# An antibody Fv against a Desulfobacterales cytoplasmic protein

The target is a cytoplasmic protein from Desulfobacterales, or possibly one domain of it.

Target sequence: MTANNDQDDIVIIPHNKLKPETLQALIEDFVGREGSDYGKVKFSFEEKMQQVRRKLRSGRAMITFDQKSQTCNIVSENDPRVKAALNPGK

The site centres on a basic helix and the loop after it, including Arg54, Arg57 and Arg60. On one side lies the stretch from Ile12 to Asn16, and on another are Met62, Glu77 and the tail around Leu86.

Starting Fv: VH: EVQLVESGGGLVQPGGSLRLSCAASGFTIRKREMHWVRQAPGKGLEWVASITSRVYLLYYADSVKGRFTISADTSKNTAYLQMNSLRAEDTAVYYCARPSDEDPDSLYIDYWGQGTLVTVSS VL: DIQMTQSPSSLSASVGDRVTITCRASQSIGDDLAWYQQKPGKAPKLLIYSASTLYSGVPSRFSGSRSGTDFTLTISSLQPEDFATYYCQQRFLDSSTFGQGTKVEIK

Co-folded model of the target and the binder:
């Protein structure tokens, strides 16, 4: 495997192309995996869900599909692989 | 300073089309969600559409789906609203708007243009 | 679209009165609600976001709260400059809707 393939492993999926129940399940799974609250403030599960939804709507997070692993994930706009795809030539 | 300037409004017959433009300055629309909000004379606010150009997310109110298309040309720093199959109930002042800088994840609107009037009448 | 039922549609109150305006969402929207003030001939101004967070520069007499799907904007002591129409707006998921508005008239 060459280093050039790592940049082409993911596809960005607009979240508004997913069925609502599929999107809900993906967000639930992501929030369940993340587990901990940042800092000392405790957020309920539904509050964490809402934080993720806001980031998806604003474009500060996005859904990726990893073609090699066949898995979806929610990543920050600042993820290096996604950031390069959004700003080509940088 | 942030400025939003709408244009392209006017009088049109039912079934007609108009294209509204929103020229932005003081920020880059690629980095912001852009909105169209309308207000019929003497009536309340109605959100119409939004676009997030960075990830190309498009959203529409149910009342305009299939008839209106929001778009952006980031090289011209301009958002557009293509309005087709216009109806009398589409008569309104159309505002271009963008969210506040205070909470970028909340996307609550704080910058508005002056508005452009669209009148749909026979 | 999520419906926002705002009440009352209008009210009259005196300077110094406590004024309460409510919005009810047709489904759970968490805290994804904002309140706006609009004066005639002017663009709306953001007052409250995320249900209860006071926007920068807004007087502390304004406050917001949530109980389930019911949201409340309170003006603790009405001032003459508070004569305006007030709107709630939800920003849940992909949609956005405004309430129909509440006109506050000072007697």
């Amino acid at each position: 495997m060459t280093a050039n393939n790592d940049q082409d492993d993911i596809v960005i999926i607009p979240h508004n192309k997913l069925k609502p129940e599929t999107l809900q399940a993906l967000i639930e799974d992501f929030v369940g995996r993340e587990g901990s609250d940042y800092g000392k403030v405790k957020f309920s599960f539904e509050e964490k869900m809402q934080q993720v939804r806001r980031k998806l709507r604003s474009g500060r997070a996005m859904i990726t599909f990893d073609q090699k692993s066949q898995t979806c994930n929610i990543v920050s706009e600042n993820d290096p692989r996604v950031k390069a795809a959004l700003n080509p030539g940088k | 300073e942030v400025q939003l300037v709408e244009s392209g409004g006017g009088l049109v017959q039912p079934g007609g089309s108009l294209r509204l433009s929103c020229a932005a300055s003081g920020f880059t629309i690629r980095k912001r969600e852009m909105h169209w909000v309308r207000q019929a004379p003497g009536k309340g606010l109605e959100w119409v559409a939004s676009i997030t150009s960075r990830v190309y997310l498009l959203y529409y109110a149910d009342s305009v789906k299939g008839r209106f298309t929001i778009s952006a040309d980031t090289s011209k720093n301009t958002a557009y609203l293509q309005m087709n199959s216009l109806r009398a109930e589409d008569t309104a002042v159309y505002y271009c708007a963008r969210p506040s800088d205070e909470d970028p994840d909340s996307l609550y609107i704080d910058y508005w243009g002056q508005g452009t009037l669209v009148t749909v009448s026979s | 679209d999520i419906q926002m039922t705002q009440s009352p549609s209008s009210l009259s109150a005196s300077v110094g009165d406590r004024v309460t305006i409510t919005c009810r969402a047709s489904q759970s929207i968490g805290d994804d609600l904002a309140w706006y003030q609009q004066k005639p001939g002017k663009a709306p101004k953001l007052l409250i976001y995320s249900a209860s967070t006071l926007y920068s520069g807004v007087p502390s007499r304004f406050s917001g709260s949530r109980s389930g799907t019911d949201f409340t904007l309170t003006i603790s002591s009405l001032q003459p400059e508070d004569f305006a129409t007030y709107y709630c707006q939800q920003r849940f998921l992909d949609s956005s809707t405004f309430g129909q508005g509440t006109k506050v008239e000072i007697k």

HC and LC mark the binder's heavy and light chains, numbered sequentially along each chain; residues without either label belong to the target. All structures and binding effects here come from computation, and none has been measured. Each candidate makes one replacement in the best design so far and is compared with it.

## The light-chain edge and the surroundings of Arg57

For the LC p.Gly30Trp candidate, the interface is predicted to bind much as before. LC Gly30, in CDR-L1, only grazes Gln50, whereas tryptophan lays its ring against Glu46 and Gln50. LC Leu93 meanwhile loses its packing on Arg53. Covering more surface at this edge apparently brings no net benefit, and the glycine stays.

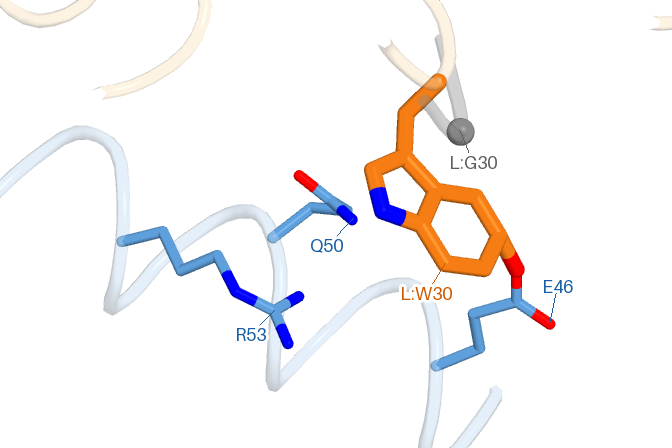
LC p.Gly30Trp beside target Glu46, Gln50 and Arg53, with the old side chain gray, the new one orange and target residues blue. Here and below, any dashes link polar atoms that lie close in one sampled model; only those that persist from model to model count as bonds in the text.

The computed outcome of HC p.Ser50Lys is a loss of binding. HC Ser50, at the base of CDR-H2, sits just within reach of Arg57. The lysine variant has no reliable pose, so its contacts cannot be read, but a long cation next to an arginine plausibly brings both crowding and repulsion. The serine is kept.

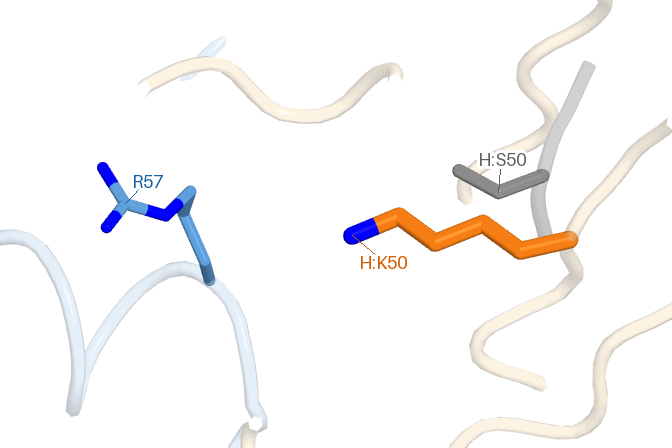
HC p.Ser50Lys near target Arg57.

Modelling LC p.Asp94Val suggests poorer binding. LC Asp94, in CDR-L3, hydrogen-bonds to His15 and, through its backbone, to Arg57. Valine leaves the complex without a trustworthy pose. Its side chain cannot accept a hydrogen bond or offset the nearby positive charge, which may be the trouble. The starting design remains the best so far.

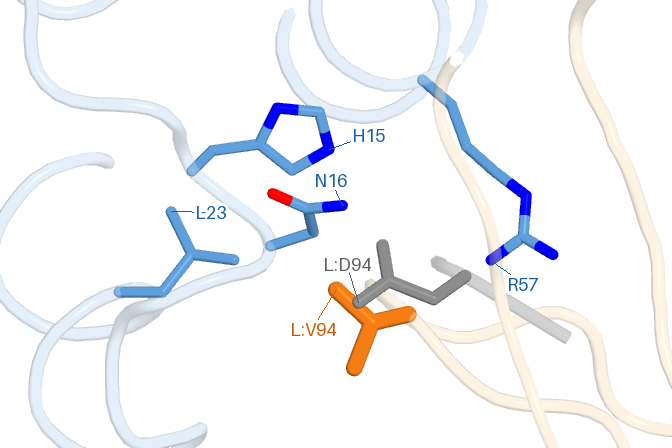
LC p.Asp94Val among target His15, Asn16, Leu23 and Arg57.

## The heavy-chain loops

HC p.Leu57Ile seems, in the model, to leave affinity intact. HC Leu57, in CDR-H2, rests on Pro14 and His15, and isoleucine does the same while also reaching Asn16. Elsewhere, HC Asp105 exchanges its salt bridge to Arg60 for one to Arg54 and gains a backbone hydrogen bond to Ser58, while HC Leu107 comes off Ser58 and LC Arg91 off Arg57. Either isomer appears to fill this spot adequately, and leucine is retained.

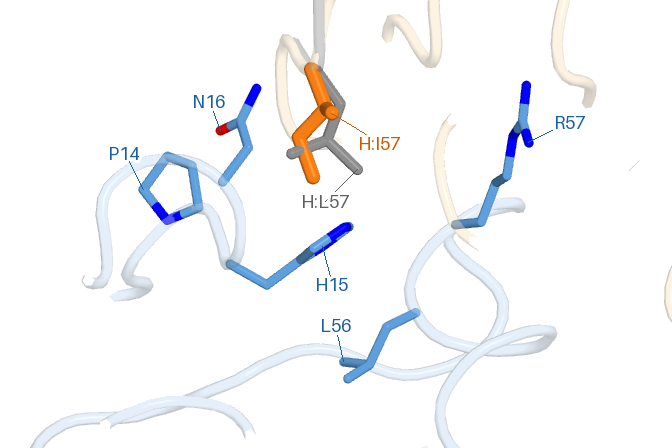
HC p.Leu57Ile with target Pro14, His15, Asn16, Leu56 and Arg57.

Checked in silico, HC p.Arg30Tyr looks like an upgrade. The CDR-H1 arginine hydrogen-bonds to the backbone of Leu86, whereas tyrosine packs on Pro88. CDR-H2 also settles closer, bringing HC Val55 onto Gly59, HC Tyr56 onto Ile12 and HC Leu57 onto Asn16, although HC Asp105 loses its bridge to Arg60 and HC Leu107 its contact with Ser58. Rings pack well against proline, but the benefit could equally come from removing a positive charge that faces a basic site. This candidate becomes the best design so far.

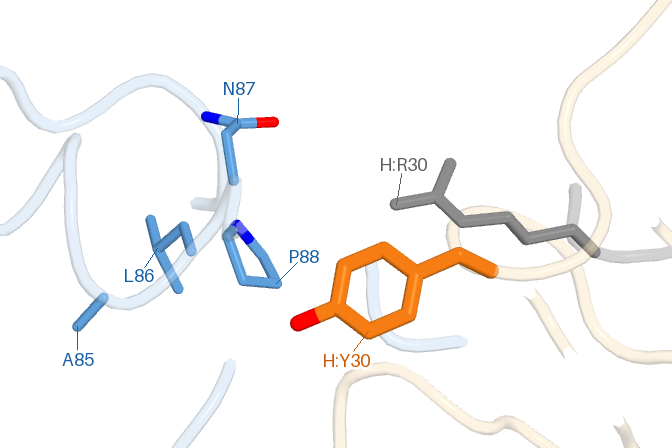
HC p.Arg30Tyr beside target Ala85, Leu86, Asn87 and Pro88.

With HC p.Ser106Pro, the interface is expected to bind more weakly. HC Ser106, in CDR-H3, hydrogen-bonds to Arg60, and the proline variant cannot be placed with confidence. Proline removes the backbone NH and restricts the main chain, so it may disturb the shape of the whole loop. The replacement is dropped.

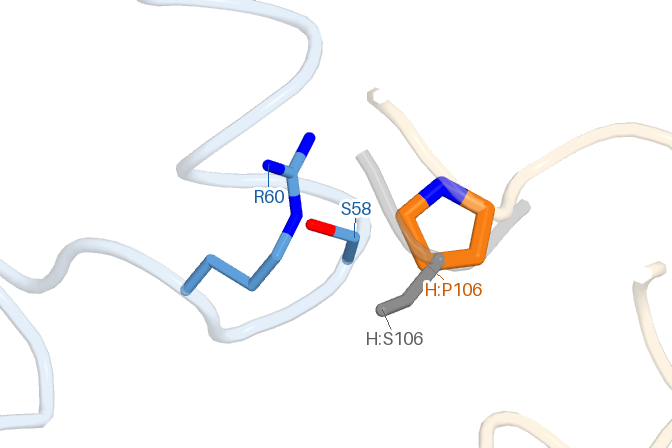
HC p.Ser106Pro near target Ser58 and Arg60.

## The light chain along the basic helix

The predicted outcome of LC p.Leu93Ser is a gain in binding. In the best design so far, this CDR-L3 leucine packs on Arg53 and makes a backbone hydrogen bond to Arg57. Serine only brushes Arg57, but neighbouring LC Phe92 picks up a backbone hydrogen bond to that arginine, and HC Arg54 now packs on Leu86. A small polar residue may let the loop seat itself more comfortably against the charged helix. The serine is carried forward alongside HC Tyr30.

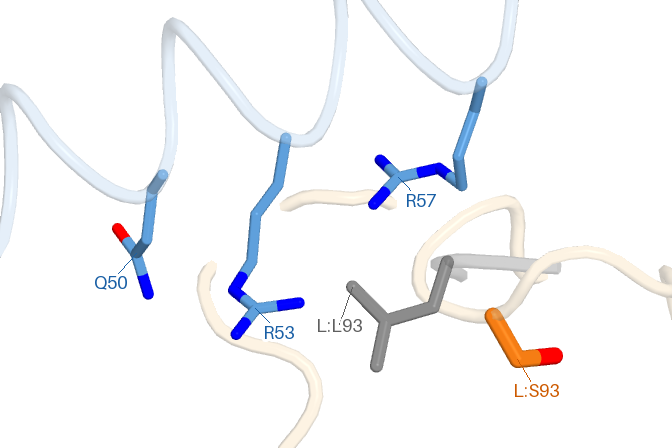
LC p.Leu93Ser with target Gln50, Arg53 and Arg57.

Calculations on LC p.Asp32Glu point to poorer binding. LC Asp32, in CDR-L1, forms salt bridges with Arg54 and Arg57. Glutamate keeps both and adds packing on Arg54, so the contacts do not explain the loss. Perhaps the longer, more flexible side chain costs more to hold in place where aspartate already reaches. The aspartate stays.

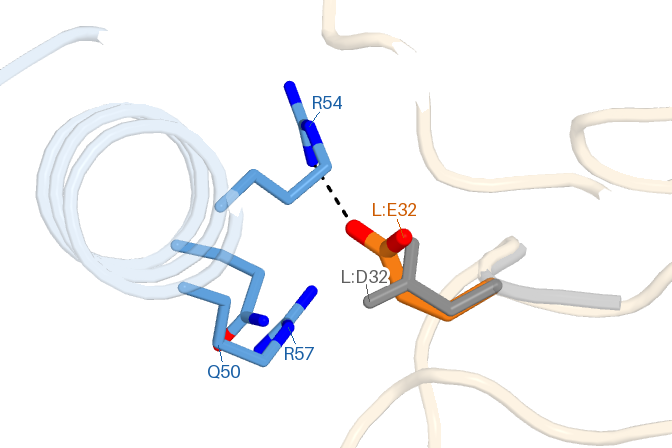
LC p.Asp32Glu facing target Gln50, Arg54 and Arg57.

## Around His15 and Asn16

HC p.Tyr59Leu is predicted to enhance affinity greatly. The CDR-H2 tyrosine hydrogen-bonds to His15 and packs on Asn16, while leucine makes only glancing contact with Asn16. The gains appear further along the loop: HC Thr52 now hydrogen-bonds to the backbone of Arg57 and packs on Ser58, and HC Val55 reaches Ile12. My reading is that the bulky ring holds CDR-H2 slightly away from its best fit, despite making respectable contacts of its own. This is the new best design so far.

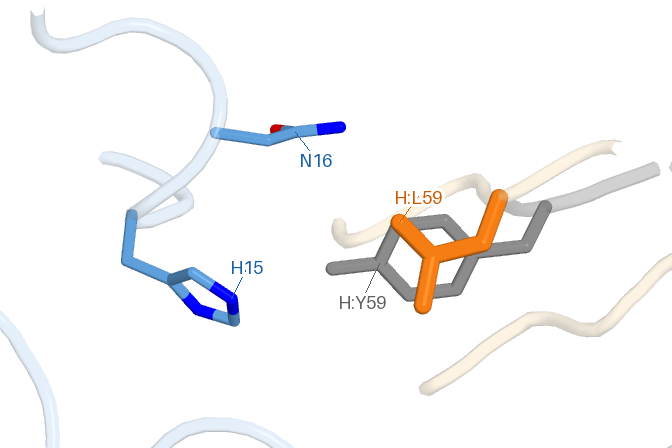
HC p.Tyr59Leu beside target His15 and Asn16.

In silico, LC p.Asp94Phe looks like a severe downgrade. By now LC Asp94 packs against His15 and Arg57, hydrogen-bonding to the histidine and forming a salt bridge with the arginine. Phenylalanine, like valine before it, yields no dependable pose. That hydrophobic residues of such different sizes both fare badly suggests that the carboxylate matters, with the ring's bulk perhaps adding to the damage. The aspartate is retained.

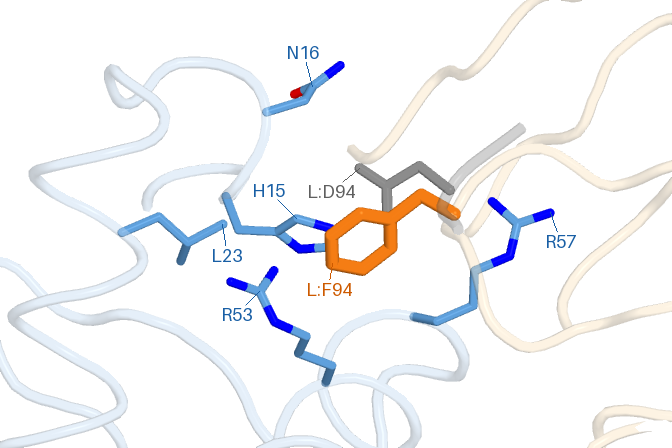
LC p.Asp94Phe among target His15, Asn16, Leu23, Arg53 and Arg57.

The modelled interface of the HC p.Leu58Met candidate binds essentially no differently. This CDR-H2 position hydrogen-bonds to Asn16 through its backbone, and methionine preserves that bond. The side chain seems to have little to do with the target, so the result is unsurprising, and leucine stays.

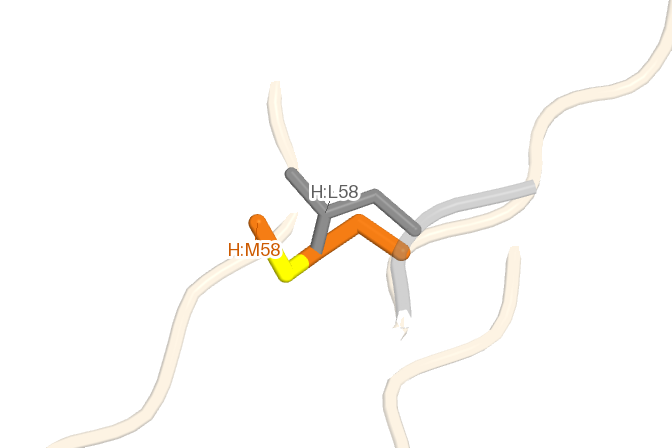
HC p.Leu58Met, with no target residue close enough to be drawn.

## The CDR3 loops

The expected outcome of HC p.Ser106Thr is no real change in binding. Threonine gives up the serine's hydrogen bond to Arg60 and only skims Ser58 and Arg60. At the same time, HC Asp105 regains its salt bridge to Arg60, and HC Glu33 packs on Arg57 and Ser58. The hydrogen bond thus looks replaceable, which favors a backbone explanation for the earlier proline result. The serine is kept.

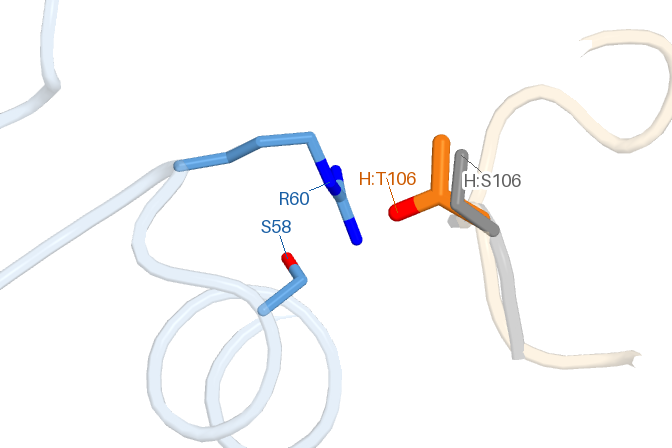
HC p.Ser106Thr near target Ser58 and Arg60.

Modelling LC p.Phe92Tyr suggests unchanged binding. Both aromatic residues pack on Gln50 and make backbone hydrogen bonds to Gln50 and Arg57. The added hydroxyl finds no partner on the target, so it presumably has little to contribute, and the replacement is not adopted.

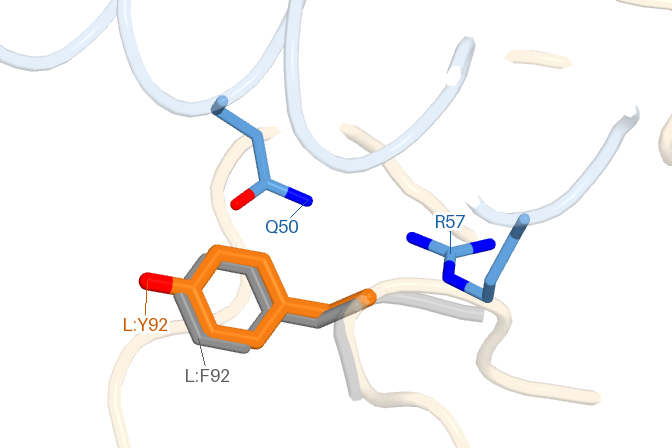
LC p.Phe92Tyr with target Gln50 and Arg57.

## CDR-H2 and CDR-H1

HC p.Leu57Ala is computed to diminish affinity. HC Leu57 now lies across Pro14, His15, Asn16 and Arg57, whereas alanine scarcely reaches the first three. HC Leu59 comes to pack on Asn16, evidently without making up the difference. Given that isoleucine is tolerated, this position appears to need hydrophobic volume more than an exact shape. Leucine remains.

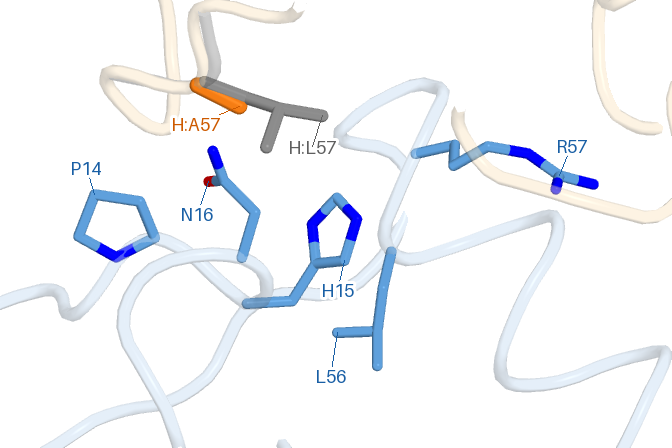
HC p.Leu57Ala with target Pro14, His15, Asn16, Leu56 and Arg57.

Checked in silico, HC p.Tyr30Leu looks like a wash. HC Tyr30 packs on Leu86 and Pro88, while leucine holds no lasting contact with the target. Since that packing can go at little cost, the earlier gain here probably owes more to removing arginine than to adding a ring. The tyrosine stays.

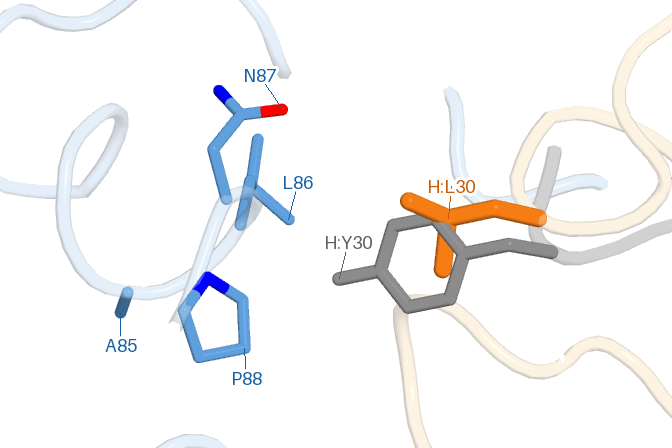
HC p.Tyr30Leu beside target Ala85, Leu86, Asn87 and Pro88.

For the HC p.Thr52Leu candidate, predicted binding is about the same. HC Thr52 hydrogen-bonds to the backbone of Arg57 and packs on Ser58, while leucine only grazes the stretch from Leu56 to Gly59. HC Arg54 gains packing on Met62 and HC Leu59 on Asn16, but HC Val55 leaves Gly59, HC Tyr56 leaves Ile12 and HC Leu57 leaves Arg57. The contacts give no clear reason for the tie, though it implies that the threonine's hydrogen bond cannot alone explain the gain from HC p.Tyr59Leu. Threonine is kept.

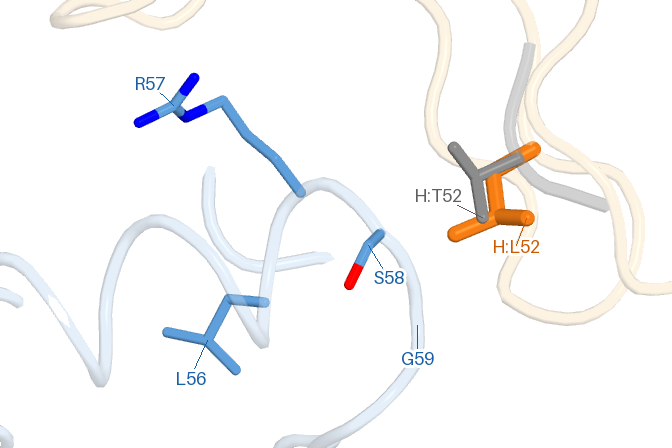
HC p.Thr52Leu along target Leu56, Arg57, Ser58 and Gly59.

## What this target wants from a binder

The best design overall combines HC p.Arg30Tyr/p.Tyr59Leu with LC p.Leu93Ser. It is predicted to bind far better than the starting Fv, with a confidently modelled interface.

Final Fv: VH: EVQLVESGGGLVQPGGSLRLSCAASGFTIYKREMHWVRQAPGKGLEWVASITSRVYLLLYADSVKGRFTISADTSKNTAYLQMNSLRAEDTAVYYCARPSDEDPDSLYIDYWGQGTLVTVSS VL: DIQMTQSPSSLSASVGDRVTITCRASQSIGDDLAWYQQKPGKAPKLLIYSASTLYSGVPSRFSGSRSGTDFTLTISSLQPEDFATYYCQQRFSDSSTFGQGTKVEIK

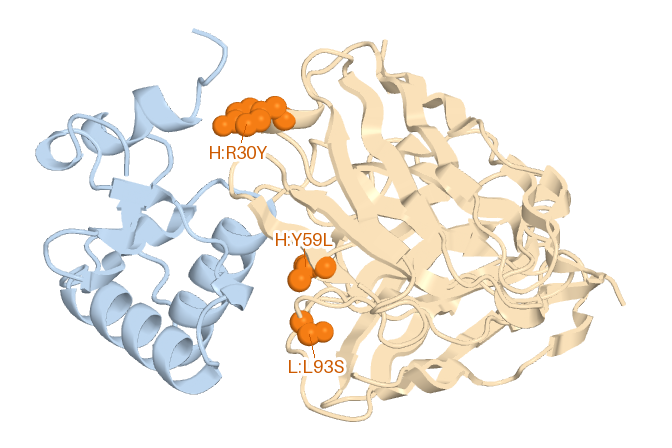
The whole final complex, with the target pale blue, the binder pale orange and the side chains that differ from the start shown as orange spheres.

The predictions favor short acidic side chains facing the basic helix: LC Asp32 against Arg54, and LC Asp94 between His15 and Arg57. They also favor a substantial aliphatic residue, leucine or isoleucine, at HC 57 over Pro14 to Asn16. HC Val55 and HC Tyr56 extend that packing to Ile12, and HC Arg54 pairs with Glu77, though none of these three positions is varied. Backbone hydrogen bonds from HC 58 and LC 92 survive conservative replacements.

Around these positions, the models prefer less bulk and less positive charge: serine over leucine at LC 93, leucine over tyrosine at HC 59, and a neutral residue over arginine at HC 30. They argue against lysine at HC 50, hydrophobic residues at LC 94, glutamate at LC 32, alanine at HC 57 and proline at HC 106. Extra contacts alone are a poor guide here, since the largest predicted gain comes from a side chain that itself touches the target less.